The target is sporulation initiation phosphotransferase B from Bacillales: MEERLSAQELLKYSRHDHMNTLHLIRMMLDLGKEDGVRQAIDDAVEKARHESALGAMDMPGLAVWLLTFGWRFPEYEVSLDVATDGPGDREADAEAEAFLEELFSVLQDGLSPYAEYGAQIRVKTESGAWSATFTLTGPHQLQEGLAEASPDARFTFHHSEEDGQLMMTVAGRKVDR

The starting design is a 66-residue minibinder: GPTLDEAIEEVTELARELRERGGSRLSREDKIEIIRLAERLLEEADEDDIFAFPLLAFVVLALLLS

Predicted complex (target, then binder):
Amino acid sequence: MEERLSAQELLKYSRHDHMNTLHLIRMMLDLGKEDGVRQAIDDAVEKARHESALGAMDMPGLAVWLLTFGWRFPEYEVSLDVATDGPGDREADAEAEAFLEELFSVLQDGLSPYAEYGAQIRVKTESGAWSATFTLTGPHQLQEGLAEASPDARFTFHHSEEDGQLMMTVAGRKVDR
Amino acid sequence: GPTLDEAIEEVTELARELRERGGSRLSREDKIEIIRLAERLLEEADEDDIFAFPLLAFVVLALLLS
Repeated sequence: MEERLSAQELLKYSRHDHMNTLHLIRMMLDLGKEDGVRQAIDDAVEKARHESALGAMDMPGLAVWLLTFGWRFPEYEVSLDVATDGPGDREADAEAEAFLEELFSVLQDGLSPYAEYGAQIRVKTESGAWSATFTLTGPHQLQEGLAEASPDARFTFHHSEEDGQLMMTVAGRKVDR
Repeated sequence: GPTLDEAIEEVTELARELRERGGSRLSREDKIEIIRLAERLLEEADEDDIFAFPLLAFVVLALLLS
């Protein structure tokens, strides 16, 4: 049975994740490991900045889904790069989240326990336009093909495979109605 | 527990005070003290916005670099 994390569980995981980061840096300082401390702080700053930027998407379901991706799909080593220069499309939020959850649930079923997987996630929003691109490394089974976005969806879904990497993009733009 | 704004204020004020004491630089011990405060604030925070935690972490870590 796949468990869905409650809001309280998600808050606990987020709190714990950042406390762990701070704890590791403090331990390095305590041990006098100055050589690596600056780099560890730099890396943590960038991670925290990108995670915080998800909150500016005006797509709250998708933002939480992205923030918690690595916890629900732990097979992937995740990197997250977020550029929010304005809101995304709130009206697309729930459908985009549901599409991505189904997509990755299917992919997850085909992952090998003997392979290493990576997910580079790039998120962009600007003035009602938004996109999330997943560049996945590791062997993925695509025999059944990937889901297609509904013709009525407020977003498009594109995918390609190049050099052994699977690239998937969901993207949309707020429309006047 | 503290709000995000209250936590940011506490950490920022501590960093400012430590820099005044140490000639505008943070010693290793000063950085440890800032981190210990941040760990306590994160543990105690009464927060319902999941993005508050990465924001606080970002502020704390940026203070250590400055």

The site is a helical surface of the target, mixing nonpolar side chains such as Leu22, Ile41 and Leu67 with polar ones such as Arg15, His18 and Arg26. The binder meets it with its second and third helices. All structures and binding outcomes here are computed, not measured. Every mutation is made in the binder, and each variant is compared with the parent sequence, the best design up to that point.

Which direction does predicted binding move with aspartate in place of Phe51 and serine in place of Leu55? Phe51 rests against the target's Leu54, Gly55, Ala63, Val64 and Leu67, while Leu55 grazes target Ser52.

Result: Sharply downward. The variant has no reliably modelled binding position. A charge facing that nonpolar patch is a plausible cause, though this pair cannot separate the two mutations.

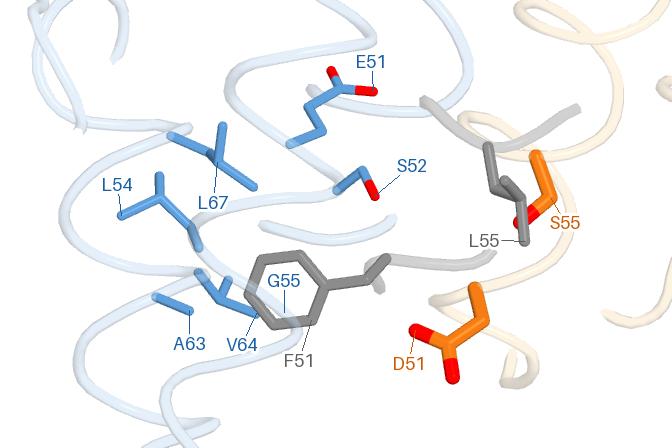
Aspartate in place of Phe51 and serine in place of Leu55, with old side chains gray, new ones orange and target residues, including Ser52, Leu54 and Leu67, blue. In every panel, a dashed line is a polar contact in that particular model; only those that persist from model to model count as bonds in the text.

Could glutamate in place of Ile35 boost affinity? On the second helix, Ile35 lies against the target's Leu22, Ile25 and Arg26.

Result: No, predicted binding falls steeply, and no dependable complex emerges. Despite the nearby arginine, burying a carboxylate beside leucine and isoleucine probably costs too much.

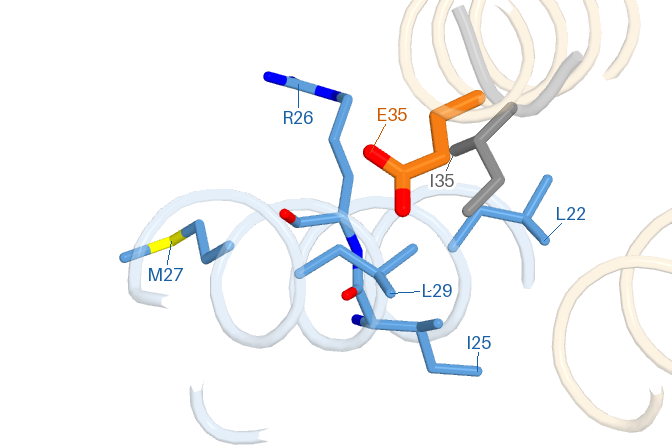
Glutamate in place of Ile35, overlaid on the parent's pose beside target Leu22, Ile25 and Arg26.

Does arginine in place of Leu55 strengthen binding? This third-helix leucine only brushes target Ser52.

Result: Yes, modelled binding strengthens, and this variant becomes the parent sequence. Arg55 still only brushes that serine. Binder Phe53 gains contact with target His18, while backbone hydrogen bonds involving target Ser14 and Arg15 disappear. These shifts do not clearly explain the gain; perhaps a charged side chain suits the interface's edge.

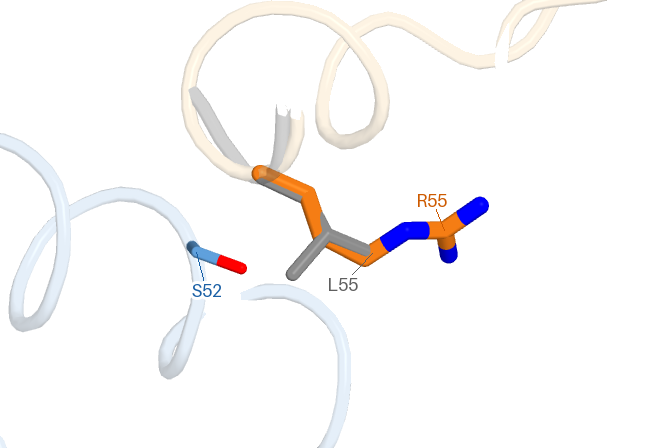
Arginine in place of Leu55, beside target Ser52.

Is binding gained or reduced with valine in place of Ile35 and alanine in place of Pro54? Ile35 meets the target's Leu22, Ile25 and Arg26; Pro54, on the third helix, meets target His18, Glu51 and Ser52.

Result: Greatly reduced, in the prediction. Val35 no longer reaches target Ile25, Ala54 loses target His18, and binder Leu61 leaves target Leu22. The backbone hydrogen bonds return, but apparently cannot make up for the looser fit of smaller side chains.

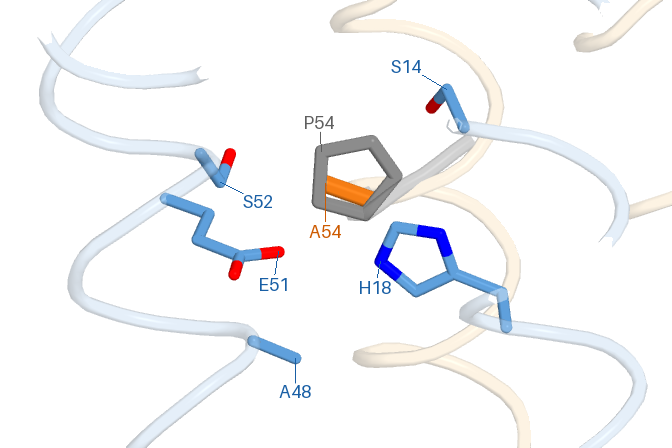
Alanine in place of Pro54, near target His18, Glu51 and Ser52.

Is isoleucine in place of Leu4 predicted to strengthen or weaken binding? Leu4 sits on the first helix, without lasting target contact.

Result: Neither; predicted binding stays about the same, and the parent sequence stands. Ile4 also stays clear of the target, although binder Leu42 adds packing against target Arg15. A conservative swap away from the site presumably disturbs little.

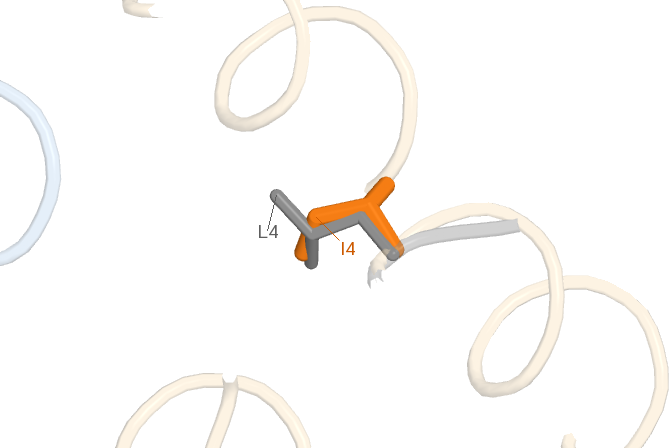
Isoleucine in place of Leu4, with no target residue near enough to draw.

Stronger binder, weaker binder or no change: where does a variant with tryptophan in place of Arg28 and threonine in place of Phe51 belong? Arg28, on the second helix, touches target Leu29 and hydrogen-bonds to its backbone. Phe51 covers the patch around target Val64.

Result: A much weaker binder, by prediction. Trp28 lies against target Leu29, Gly32 and Glu34 but lacks the hydrogen bond, and Thr51 merely skims target Gly55, Ala63 and Leu67. The uncovered patch probably matters, though either mutation could contribute.

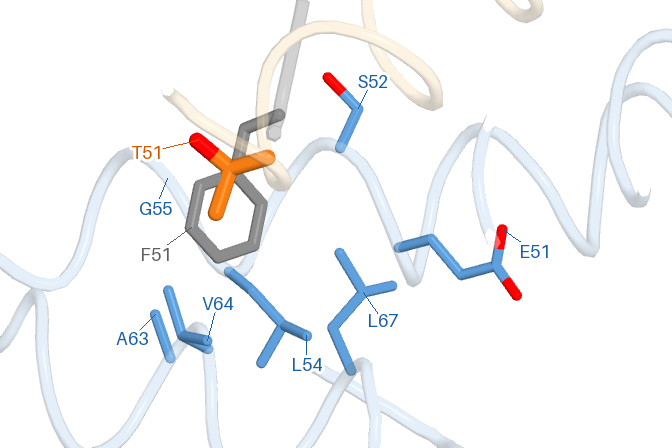
Threonine in place of Phe51, near target Gly55, Ala63, Val64 and Leu67.

Which way does binding move with asparagine in place of Phe51 and histidine in place of Pro54? The original residues sit a helical turn apart, Phe51 on the nonpolar patch and Pro54 against target His18, Glu51 and Ser52.

Result: Far downward, as computed, with no trustworthy placement of the binder. Asparagine may be too polar for the patch, and histidine too bulky for proline's space.

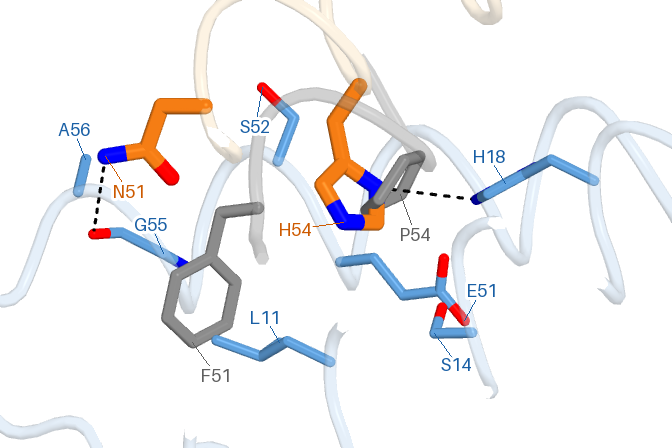
Asparagine in place of Phe51 and histidine in place of Pro54, near target His18, Glu51, Ser52 and Gly55.

Could asparagine in place of both Pro54 and Leu65 boost affinity? Pro54 nestles beside target His18, while Leu65, at the far end of the third helix, contacts target Arg38 and Ile41.

Result: No, binding is expected to weaken. Asn54 hydrogen-bonds to target His18 and Glu51; Asn65 keeps target Ile41 and hydrogen-bonds to target Asp42. Meanwhile, binder Phe58 and Leu61 lose contact with target Val45 and Leu22, respectively. Polar groups must shed water to pair up, so the new bonds may not repay the lost packing.

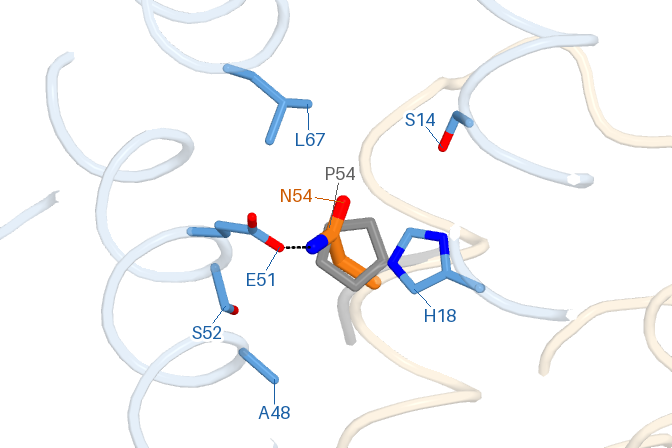
Asparagine in place of Pro54, near target His18, Glu51 and Ser52.

Does alanine in place of Pro54, on its own, strengthen binding? Again, the proline touches target His18, Glu51 and Ser52.

Result: No, predicted binding gets weaker. Ala54 keeps the glutamate and serine contacts but loses the histidine, suggesting that proline's ring supplies a useful shape. The drop is smaller than when Val35 accompanies it, so shortening Ile35 probably carries its own cost.

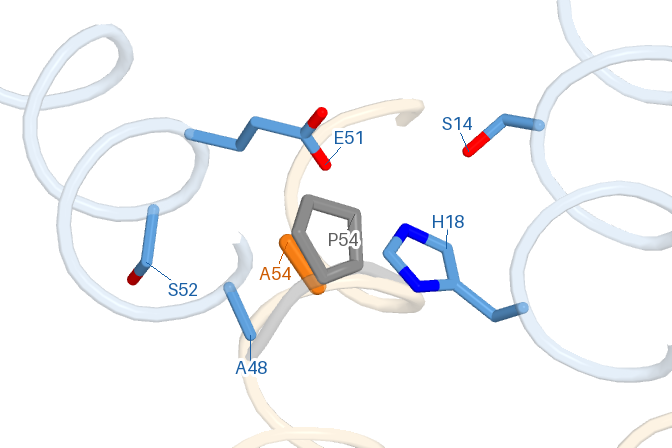
Alanine in place of Pro54, among target Ser14, His18, Ala48, Glu51 and Ser52.

Is binding gained or reduced with proline in place of Ile50 and tyrosine in place of Leu56? Ile50, at the start of the third helix, contacts target Leu10, Leu11, Ser14 and Leu67. Binder Leu56 has no stable partner on the target.

Result: Gained, in the prediction, and both mutations join the parent sequence. Pro50 retains only target Leu10 and Leu11, and Tyr56 makes no lasting contact. Binder Leu42 and Leu61 add packing against target Arg15 and Ile25, respectively. Proline often suits a helix's first turn and may steady this one, but neither mutation can take sole credit.

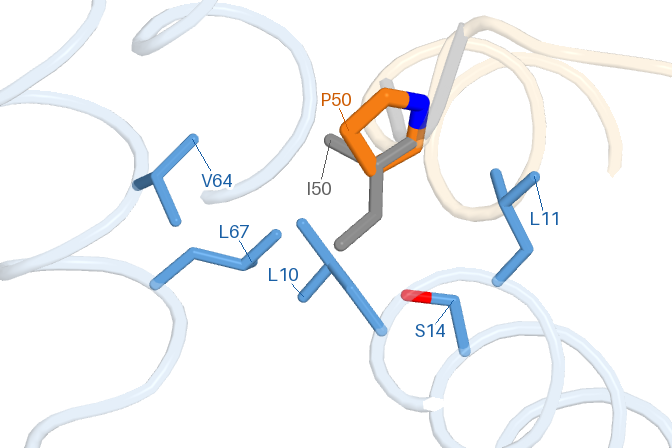
Proline in place of Ile50, near target Leu10, Leu11, Ser14 and Leu67.

Are isoleucine in place of Ala38 and leucine in place of Phe53 predicted to strengthen or weaken binding? Ala38, on the second helix, just reaches target Leu22. Phe53, on the third, lies across target Ser14, Arg15 and His18.

Result: They are predicted to weaken it severely, leaving no convincing bound arrangement. Isoleucine may crowd a space suited to alanine, leucine may be a poor substitute for a flat ring, or both.

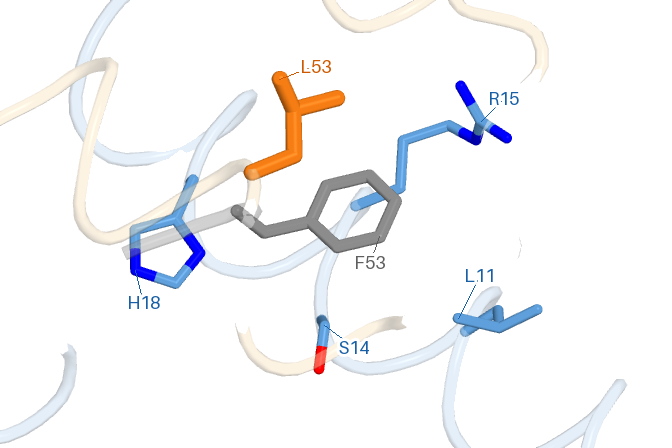
Leucine in place of Phe53, overlaid on the parent's pose beside target Leu11, Ser14, Arg15 and His18.

How would you sort phenylalanine in place of Val60: stronger binder, weaker binder or no change? This third-helix valine makes only glancing contact with target Leu22.

Result: A far weaker binder, as modelled. Phe60 finds no steady target contact. Binder Glu43 gains target Met19, but binder Leu42 and Phe53 lose packing against target Arg15 and His18, respectively. The large ring may disturb how the binder's helices fit together.

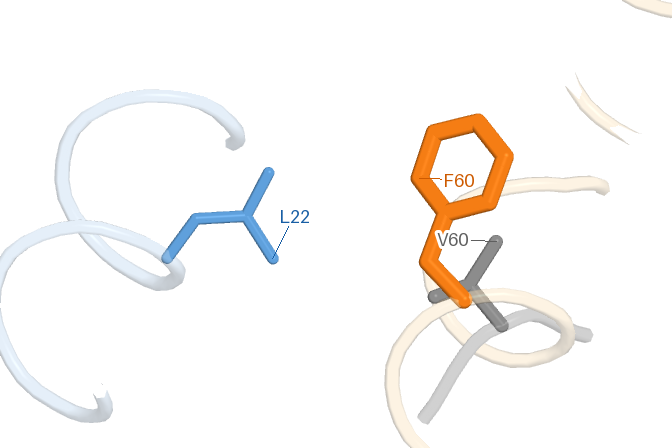
Phenylalanine in place of Val60, near target Leu22.

Which direction does binding move with glycine in place of Ser24 and serine in place of Ala62? Ser24 is a loop residue without steady target contact, and Ala62, on the third helix, grazes target Val45.

Result: Upward, by prediction, and both mutations enter the parent sequence. The contacts are essentially unchanged and do not explain the gain. Glycine might relax the loop, but that is conjecture.

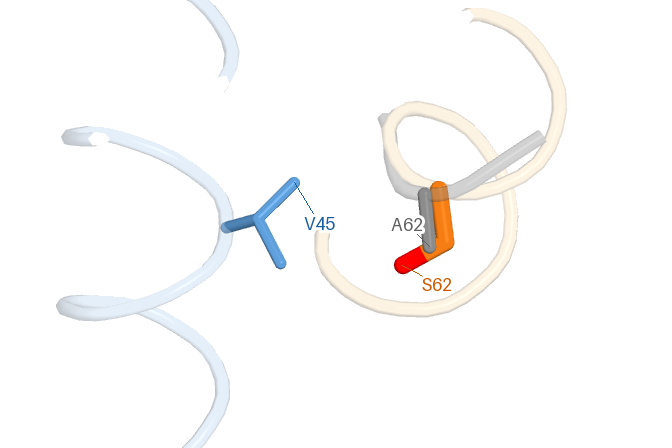
Serine in place of Ala62, beside target Val45.

Could tyrosine in place of Arg36 and glutamate in place of Phe51 boost affinity? Arg36, on the second helix, leans against target Arg26, bringing like charges together. Phe51 occupies the nonpolar patch.

Result: No, computed binding drops heavily. Tyr36 keeps the arginine contact without the repulsion, but the binder's Glu51 only skims the patch, and binder Leu61 loses target Ile25. Any electrostatic relief seems outweighed by the loss of the phenyl ring.

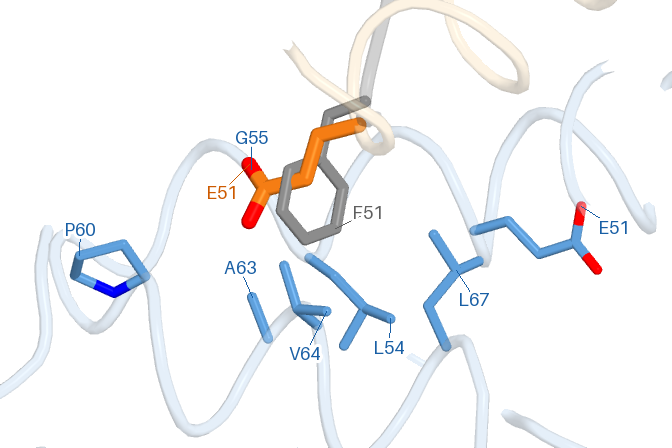
Glutamate in place of Phe51, near target Leu54, Ala63, Val64 and Leu67.

Do histidine in place of Arg28 and threonine in place of Asp48 strengthen binding? Arg28 touches target Leu29 and bonds to its backbone; Asp48, in a loop, brushes target Leu11.

Result: No, predicted binding stays about level, and neither mutation is kept. His28 preserves both interactions and adds a hydrogen bond to target Glu34, while binder Ile32 loses target Asp30. Thr48 remains peripheral. The small gain and loss may cancel.

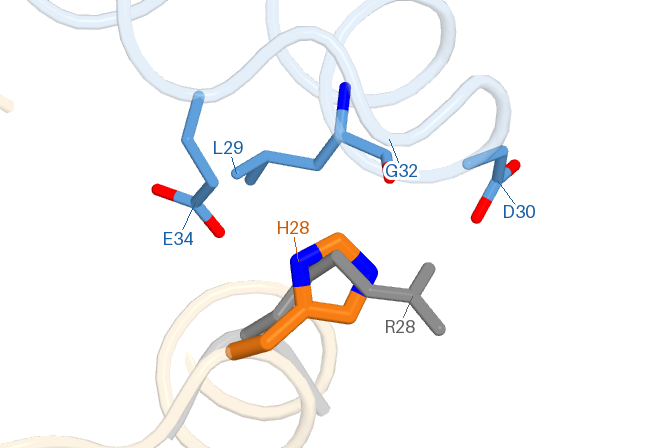
Histidine in place of Arg28, near target Leu29, Asp30, Gly32 and Glu34.

Is binding gained or reduced with aspartate in place of Phe51 alone? The ring still contacts target Leu54, Gly55, Ala63, Val64 and Leu67.

Result: Predicted binding is greatly reduced. Asp51 makes only faint contact with target Gly55 and Leu67. This variant isolates the position and, in line with every other polar replacement there, suggests that the patch needs a large hydrophobic partner.

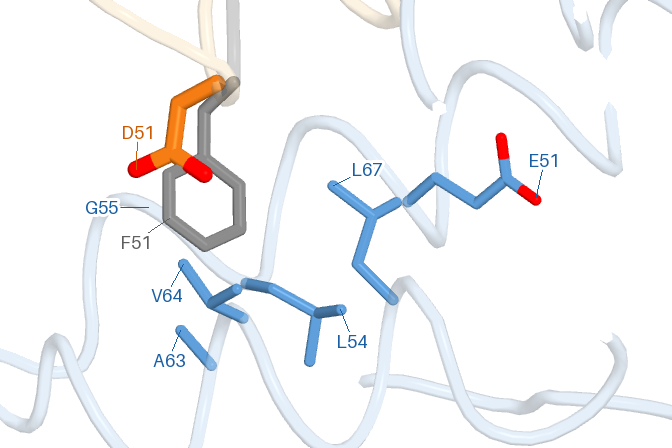
Aspartate in place of Phe51, near target Leu54, Gly55, Ala63, Val64 and Leu67.

The best design overall therefore carries Gly24, Pro50, Arg55, Tyr56 and Ser62, and is predicted to bind far better than the start. Its sequence is: GPTLDEAIEEVTELARELRERGGGRLSREDKIEIIRLAERLLEEADEDDPFAFPRYAFVVLSLLLS

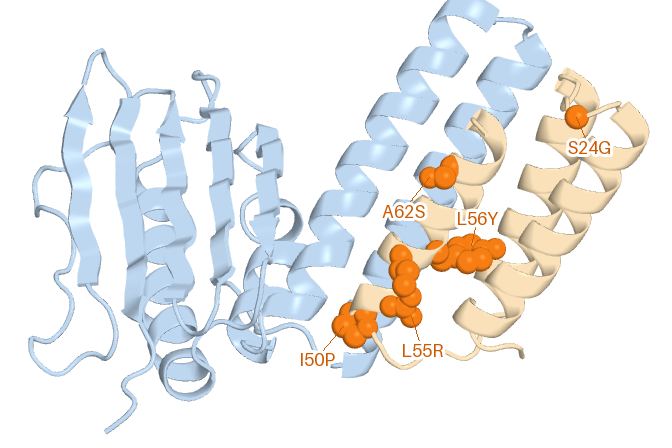
The whole final complex, with the target pale blue, the binder pale orange and side chains that differ from the start as orange spheres.

So what does this target want from a binder? The predictions favor closely fitted hydrophobic packing: Phe51 on the patch around target Val64 and Leu67, Ile35 reaching target Leu22 and Ile25, and the compact ring of Pro54 beside target His18. They also support an aromatic Phe53, though that evidence comes from paired mutations.

In the modelled complex, binder Phe58, Leu61, Leu64 and Leu65 extend the nonpolar surface. Binder Glu39 forms a salt bridge with target Arg26, and the backbones of binder Leu42 and Ala45 hydrogen-bond to target Arg15. Binder position 28 appears to accept arginine or histidine, both of which bond to the backbone of target Leu29.

The predicted gains come from the margins of the interface or beyond: Arg55 alone, Pro50 with Tyr56, and Gly24 with Ser62. The predictions disfavor polar or charged residues at binder position 51, a charged or shorter side chain at 35, replacement of the proline at 54, a bulky ring at 60, and hydrogen bonds bought at the expense of packing.